# A minibinder for an Armatimonadetes four helix bundle protein

The target is a four helix bundle protein from Armatimonadetes bacterium CG07_land_8_20_14_0_80_40_9.

Target sequence: MVDKDGLRKARDFYKKAIEEYKRAKACPDRGEGTNDVLFRDAGEKGWNAIVLATNYIIKEITGKSSKSNKERRKNLREVEAKNGKLKRYRFYERFAARAYILHMNCFYDGIYTEDELEENLKKVKEYIGDAEKVINKGLNPAG

Starting binder: QSLKELIKEFFKYLDEKFPIILKKKDPKLYEEYLESSKERKAIFNNNPDDEEQLYEILEELMDEFDKLDGFLDSEAKAEAV

This is the structural model for those sequences.
Amino acid sequence: MVDKDGLRKARDFYKKAIEEYKRAKACPDRGEGTNDVLFRDAGEKGWNAIVLATNYIIKEITGKSSKSNKERRKNLREVEAKNGKLKRYRFYERFAARAYILHMNCFYDGIYTEDELEENLKKVKEYIGDAEKVINKGLNPAG
Amino acid sequence: QSLKELIKEFFKYLDEKFPIILKKKDPKLYEEYLESSKERKAIFNNNPDDEEQLYEILEELMDEFDKLDGFLDSEAKAEAV
């Protein structure tokens, strides 16, 4: 049987991100950055969820597989240009914002606050939920 | 958060990171960045309400971001930090 939940991996990464965020928040900082590693990894897991959800949107609407972030951005812009309802979700700029905040600032640079990270993980959840809504509402063309 | 503010954040970030990472390792790529960044900022400043132009600028900034991502991923694998 074909797997009917193409967002499962995206949700799994989101759940791992939340799990790591909560562990980092509950642990006392020992001064050696143990909590920092967990917070930064939570950011990267949230970013991975965005990437996988984006692959899902593109594949369900166009049938294309995206192998690079450049391809994902190109395909998102094409899909949004052709479908005004999809453009209202603003997936393209939400993708860019999460790349900046979660992948570069948080994960690579260690620049974040706990409140900022929590807020952005909520935005990951919302992105995944919106991807599900778009596909379930039948905005996907018959091709 | 507006598309203009996101673009401003990308300008600030890339202006900080490109010299640190690329100036010594790939000075030709760094010089290309300086040239294109100057032009991109001029277009941004002259067309602040043109949404299609702002999307093109953001895509160009994301292309520059991808170059940094490649270097940072390579460094992370080598140092495990």
């Amino acid at each position: 049987m074909v797997d009917k939940d193409g967002l499962r991996k995206a949700r799994d990464f989101y759940k791992k991100a939340i799990e790591e965020y909560k562990r980092a928040k509950a642990c006392p900082d020992r001064g050696e950055g143990t909590n920092d590693v967990l917070f930064r990894d939570a950011g990267e897991k949230g970013w991975n969820a965005i990437v996988l959800a984006t692959n899902y949107i593109i594949k369900e609407i166009t049938g294309k597989s995206s192998k690079s972030n450049k391809e994902r951005r190109k395909n998102l812009r094409e899909v949004e240009a052709k479908n005004g309802k999809l453009k209202r979700y603003r997936f393209y700029e939400r993708f860019a914002a999460r790349a900046y905040i979660l992948h570069m600032n948080c994960f690579y640079d260690g620049i974040y606050t706990e409140d900022e990270l929590e807020e952005n993980l909520k935005k990951v959840k919302e992105y995944i939920g919106d991807a599900e809504k778009v596909i379930n509402k039948g905005l996907n063309p018959a091709g | 958060q507006s598309l203009k503010e996101l673009i401003k954040e990308f300008f600030k970030y890339l202006d900080e990171k490109f010299p640190i990472i690329l100036k010594k390792k790939d000075p030709k790529l760094y010089e290309e960045y300086l040239e294109s960044s100057k032009e991109r900022k001029a277009i941004f400043n002259n067309n602040p309400d043109d949404e299609e132009q702002l999307y093109e600028i953001l895509e160009e900034l994301m292309d520059e971001f991808d170059k940094l991502d490649g270097f940072l991923d390579s460094e992370a694998k080598a140092e495990a930090v």

All structures and binding outcomes described here are computed predictions, with no measurements behind them.

## The binder's N-terminus

The first step, Q1M, ranks higher than the starting design and becomes the incumbent. Binder Gln1 has no lasting partner, and Met1 only grazes target Ile101. The gain may come from nearby packing, as binder Leu6 now meets target Ala96 and binder Phe10 meets target Met104.

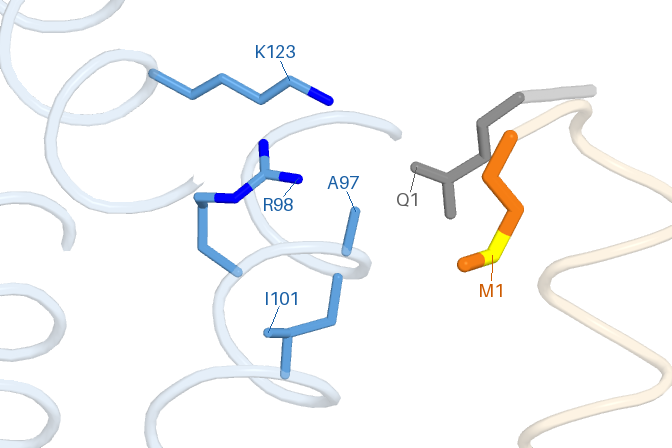
Q1M, with the old side chain in gray, the new one in orange, and target Ala97, Arg98, Ile101 and Lys123 in blue. Each close-up shows one of several predicted models, with close polar atoms joined by dashes; some don't hold up in repeat predictions, and the text doesn't count them.

## Helix 3 and the target's basic patch

With E59I, predicted affinity decreases. Binder Glu59 forms a salt bridge with target Arg73 and hydrogen bonds with target Tyr92. Isoleucine only rests against target Arg77 and Tyr92, and the pose shifts. Nonpolar contact seems a poor substitute for the carboxylate.

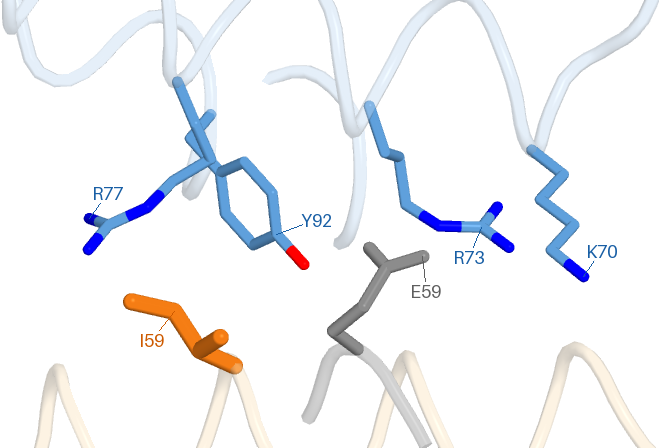
E59I beside target Lys70, Arg73, Arg77 and Tyr92.

D63R also ranks lower than the incumbent. Binder Asp63 pairs with target Lys70 and Arg73, whereas arginine hardly reaches them. The likely cost is giving up those salt bridges while adding positive charge to a positive patch.

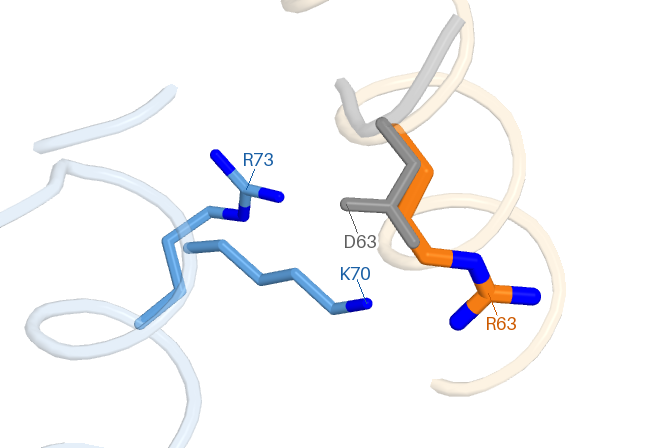
D63R with target Lys70 and Arg73.

M62K makes the modelled interaction far weaker. Binder Met62 lies against target Arg73, Phe95 and Ala96, and with lysine the binder cannot be placed reliably. There are no new contacts to read, but burying a charge beside an arginine would plausibly be expensive.

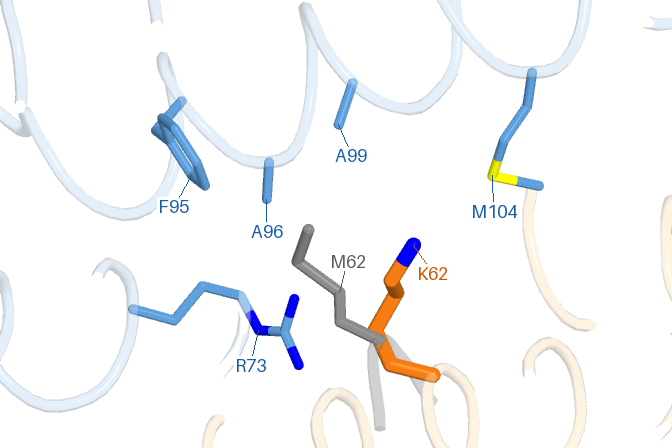
The M62K site with target Arg73, Phe95, Ala96, Ala99 and Met104.

E56D increases predicted affinity and joins Q1M in the incumbent. Either acid forms a salt bridge with target Arg77. Elsewhere, binder Glu52 gains a salt bridge with target Lys87, while binder Leu58 leaves target Tyr92. The shorter side chain may let neighboring charges pair better, though the contacts give no firm explanation.

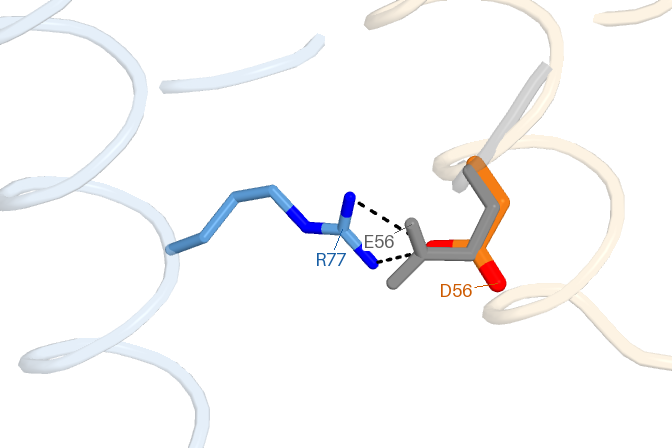
E56D next to target Arg77.

The combination K8E/E59D/A76K is expected to hurt and is dropped. Binder position 8 has no persistent contact either way. Binder Asp59 keeps the salt bridge to target Arg73 and a hydrogen bond to target Tyr92, but loses glutamate's packing and backbone hydrogen bond. Binder Lys76 reaches target Phe107 and Tyr108, close to the like charge of target Arg40. This step alone cannot apportion the loss.

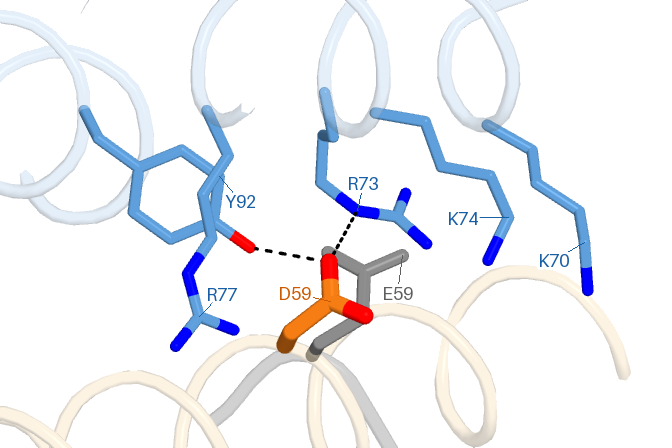
E59D among target Lys70, Arg73, Lys74, Arg77 and Tyr92.

## The surface around target Tyr100 and its borders

With F10L/F65M/L72K the modelled interaction gets stronger, and all three mutations enter the incumbent. Binder Leu10 stays on target Tyr100 but gives up Met104. Binder Phe65 contacts target His103, Met104 and Y108's ring, whereas methionine settles on Ala99, Tyr100 and Met104. Binder Lys72 retains leucine's contact with target Tyr108, adds Met104 and forms a salt bridge with Asp109, which binder Lys17 releases. Lysine's long aliphatic stem and charged tip plausibly suit this mixed surface, but no single mutation can take the credit.

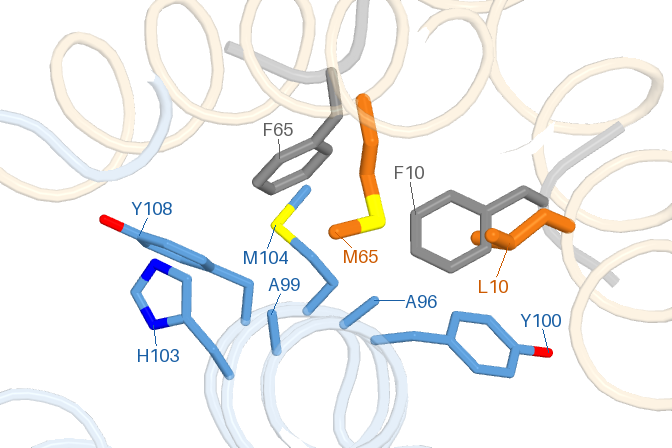
F65M and F10L with target Ala96, Ala99, Tyr100, His103, Met104 and Tyr108.

E9R leaves predicted affinity about the same, so the incumbent stays. Like binder Glu9, arginine leans on target Tyr100, but it trades the hydrogen bond there for a salt bridge with target Glu116. The exchange appears roughly even.

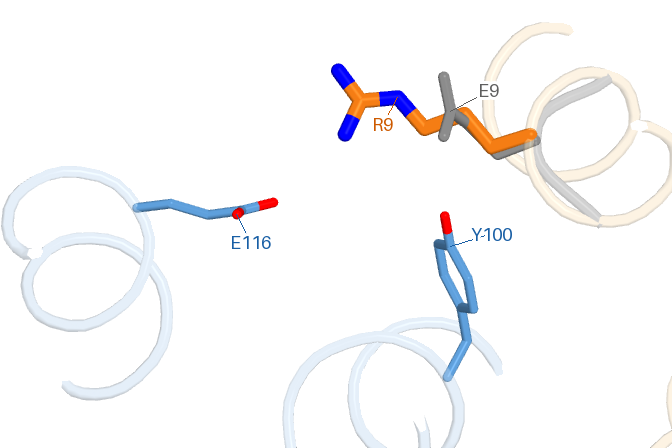
E9R with target Tyr100 and Glu116.

M1L/L6A/D63H ranks far lower. No dependable binding arrangement emerges, so only the old contacts offer clues. Binder Met1 has little to lose, but Leu6 covers target Ala96, Ala97 and Tyr100, and binder Asp63 pairs with target Lys70 and Arg73. Trimming the leucine and removing the acid probably weakens both regions at once.

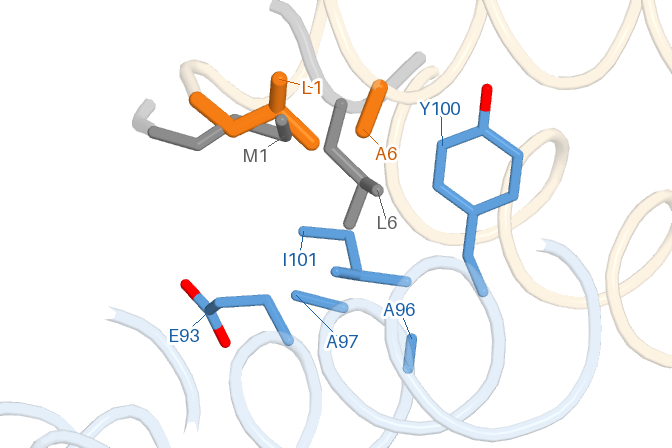
The L6A and M1L sites with target Glu93, Ala96, Ala97, Tyr100 and Ile101.

Predicted affinity falls sharply with L6W/D66G/D69M. Binder Trp6 touches the same target residues as leucine. Glycine removes binder Asp66's salt bridge with target Arg73, and binder Met69 keeps contact with target Met104 but loses the hydrogen bond to His103. Lost polar contacts, tryptophan's bulk and glycine's low helix propensity could all contribute.

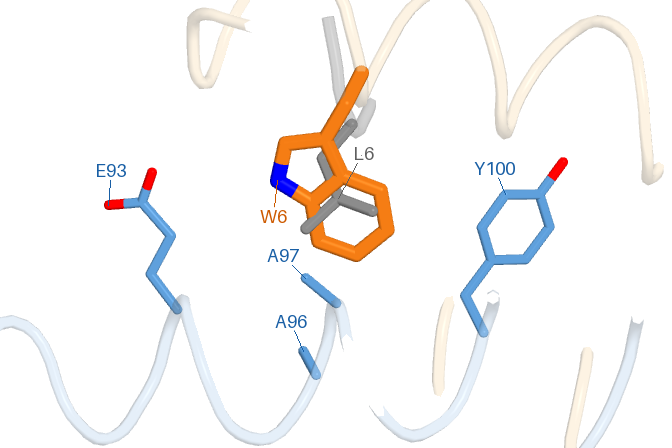
L6W beside target Glu93, Ala96, Ala97 and Tyr100.

L3I/E9A/D66R is likewise expected to hurt a great deal. Binder Ile3 only brushes target Glu93, where leucine packs, and binder Ala9 still touches target Tyr100 without the hydrogen bond. Binder Arg66 loses the salt bridge to target Arg73 and just skims Lys70. Reversing a charge at the basic patch is a reasonable suspect, although it is not isolated here.

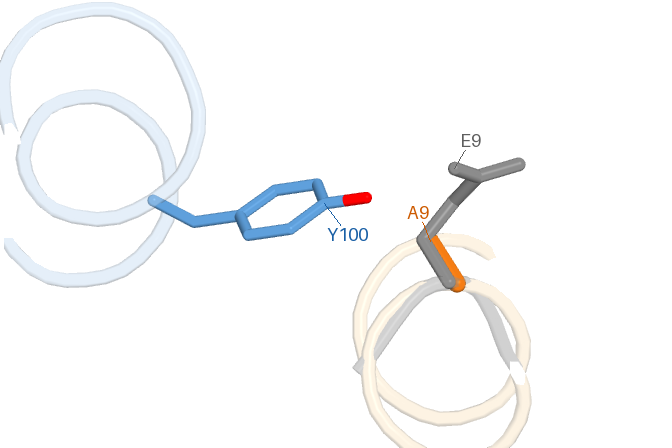
E9A against target Tyr100.

## Near target Tyr108 and Asp109

On its own, A76K ranks about level with the incumbent and is not kept. Lysine makes fuller contact with target Tyr108 than binder Ala76 does, but its approach to target Arg40 may cancel the benefit.

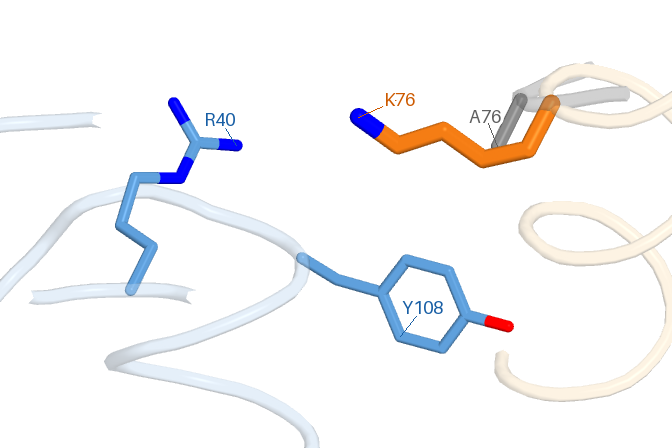
A76K with target Arg40 and Tyr108.

Y13W/D56R/D63L weakens the modelled interaction. Binder Trp13 preserves tyrosine's packing on target Tyr100 and Met104, with its hydrogen bond moving from target Asp109 to Asn105. Binder Arg56 loses hold of target Arg77, and binder Leu63 merely rests on target Lys70 where aspartate pairs with Lys70 and Arg73. The missing acids seem a likelier cause than the aromatic swap.

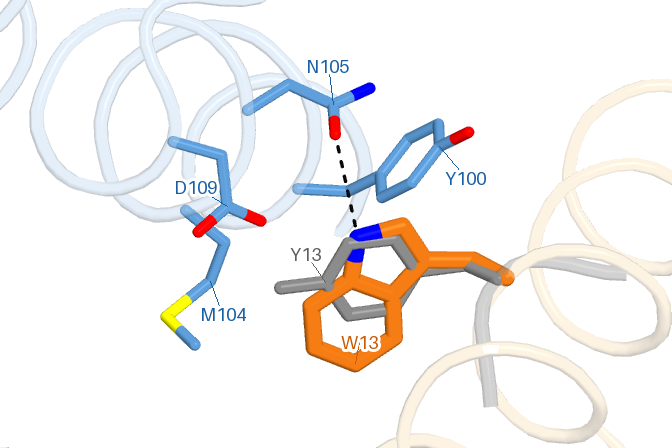
Y13W with target Tyr100, Met104, Asn105 and Asp109.

## Around target Arg73 and Tyr92

E59D alone decreases predicted affinity. Aspartate keeps the salt bridge with target Arg73 and a hydrogen bond to Tyr92. It lacks binder Glu59's salt bridge with target Lys70, its packing on Arg73 and its backbone hydrogen bond with Tyr92. Since the charge is unchanged, reach appears to matter, which may also explain part of the K8E/E59D/A76K result.

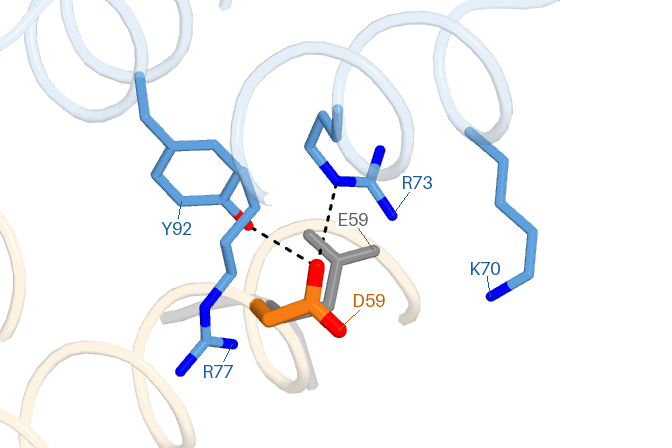
E59D with target Lys70, Arg73, Arg77 and Tyr92.

Y55W ranks lower too. Binder Tyr55 sits on target Tyr92 and hydrogen bonds with Arg90 and Glu93. Tryptophan still engages target Tyr92 and Glu93 and spreads onto Arg77, Glu80 and Lys87, but loses the bond to Arg90. The tyrosine hydroxyl may be worth more than the extra surface.

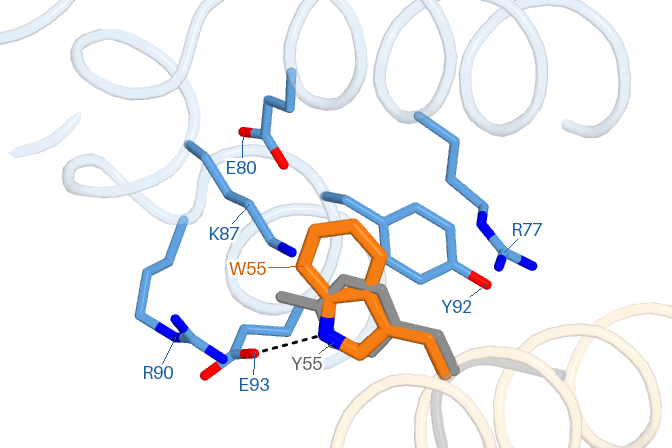
Y55W among target Arg77, Glu80, Lys87, Arg90, Tyr92 and Glu93.

With L6Q/E59I/D73G, the modelled interaction gets much weaker. The binder adopts a different pose, in which Gln6 leaves target Ala96 and Ala97 and hydrogen bonds with target Tyr100 and Asn105. Binder Ile59 exchanges glutamate's polar network for packing on target Asn69, Arg73 and Ala96, and binder Gly73 loses aspartate's hydrogen bond to target Tyr108. Both variants containing E59I move, suggesting that binder Glu59 helps set the register.

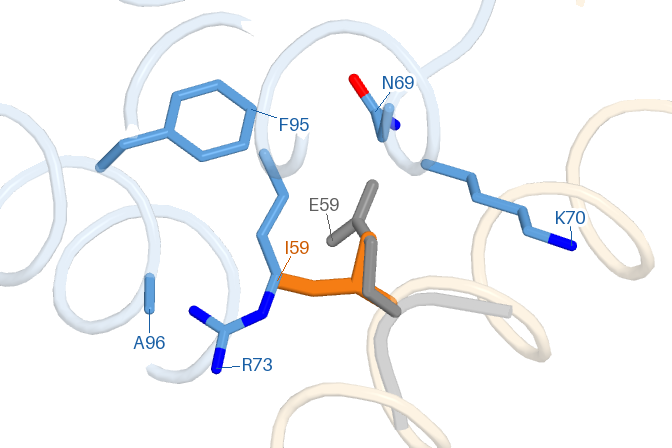
E59I, with the old binder overlaid on the new pose, near target Asn69, Lys70, Arg73, Phe95 and Ala96.

## The hydrophobic center and the charged rim

M1G/Y13E/M62A brings a large decrease in predicted affinity. Binder Gly1 gives up a marginal contact with target Ile101. Binder Glu13 stays on target Tyr100 but loses Met104, and puts a negative charge near target Asp109 in place of a hydrogen bond. Binder Ala62 touches target Arg73 but no longer Ala96. Repulsion and thinner packing probably combine.

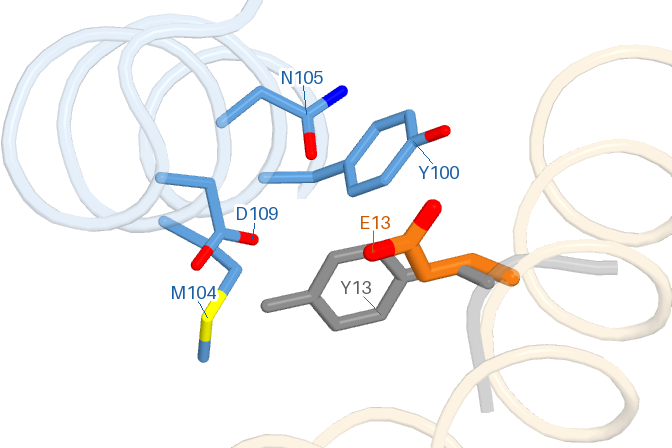
Y13E with target Tyr100, Met104, Asn105 and Asp109.

Y55D/L58R/K72F ranks far below the incumbent. Binder Asp55 loses tyrosine's hydrogen bonds and packing, and only grazes target Arg77. Binder Arg58 keeps target Tyr92 but not leucine's contacts with Glu93 and Ala96. Binder Phe72 covers target Met104 and Tyr108 without the salt bridge to Asp109. Each mutation gives something up, so the cost may be shared.

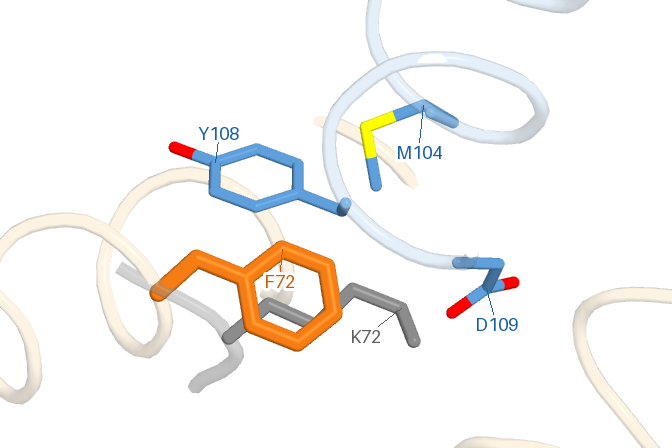
K72F with target Met104, Tyr108 and Asp109.

E51L is expected to make little difference, and the incumbent stands. Binder Glu51 forms salt bridges with target Lys87 and Arg90, while leucine scarcely meets Lys87. These peripheral pairs may contribute little, or new contacts between binder Tyr55 and target Glu80 may compensate.

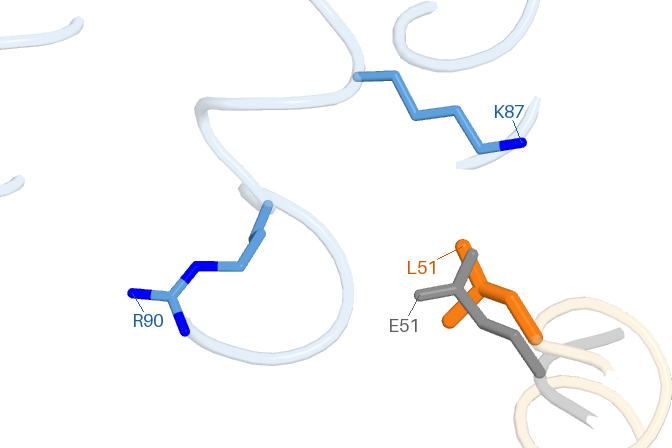
E51L beside target Lys87 and Arg90.

## The whole interface

The best design carries Q1M/F10L/E56D/F65M/L72K. It ranks far higher than the starting binder, and its interface is predicted with confidence.

Final binder: MSLKELIKELFKYLDEKFPIILKKKDPKLYEEYLESSKERKAIFNNNPDDEEQLYDILEELMDEMDKLDGFKDSEAKAEAV

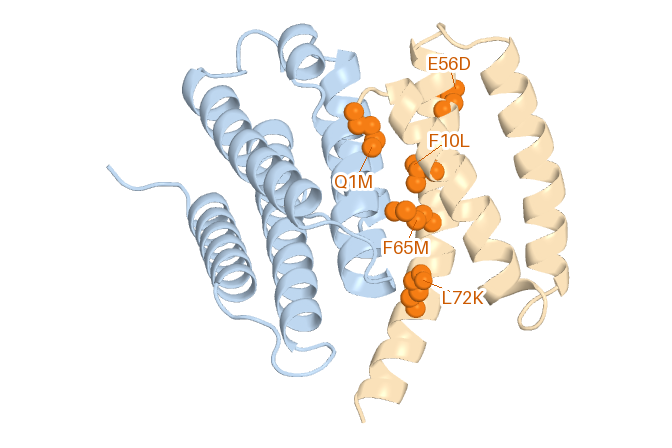
The final complex, with the target in pale blue, the binder in pale orange and the side chains that differ from the start as orange spheres.

The predictions favor an acidic stripe on binder helix 3 facing target Lys70, Arg73 and Arg77. Single mutations support glutamate at binder position 59, aspartate over glutamate at 56, and aspartate over arginine at 63. Binder Asp66 fits the pattern, though its evidence comes only from combinations.

Alongside that stripe, the predictions favor nonpolar side chains over the target surface from Tyr92 to Met104. Binder Met62 and Tyr55, the latter with its hydrogen-bonding hydroxyl, have direct support. Binder Leu6, Tyr13 and Leu58, and the trio of Leu10, Met65 and Lys72, are supported only in groups. Methionine is preferred to glutamine at binder position 1, while positions 9, 51 and 76 tolerate the single substitutions tried.

The changes to avoid, on these predictions, are positive charges facing the target's basic patch, lysine at binder position 62, a shorter or nonpolar residue at 59, tryptophan at 55, and probably an acid next to target Asp109.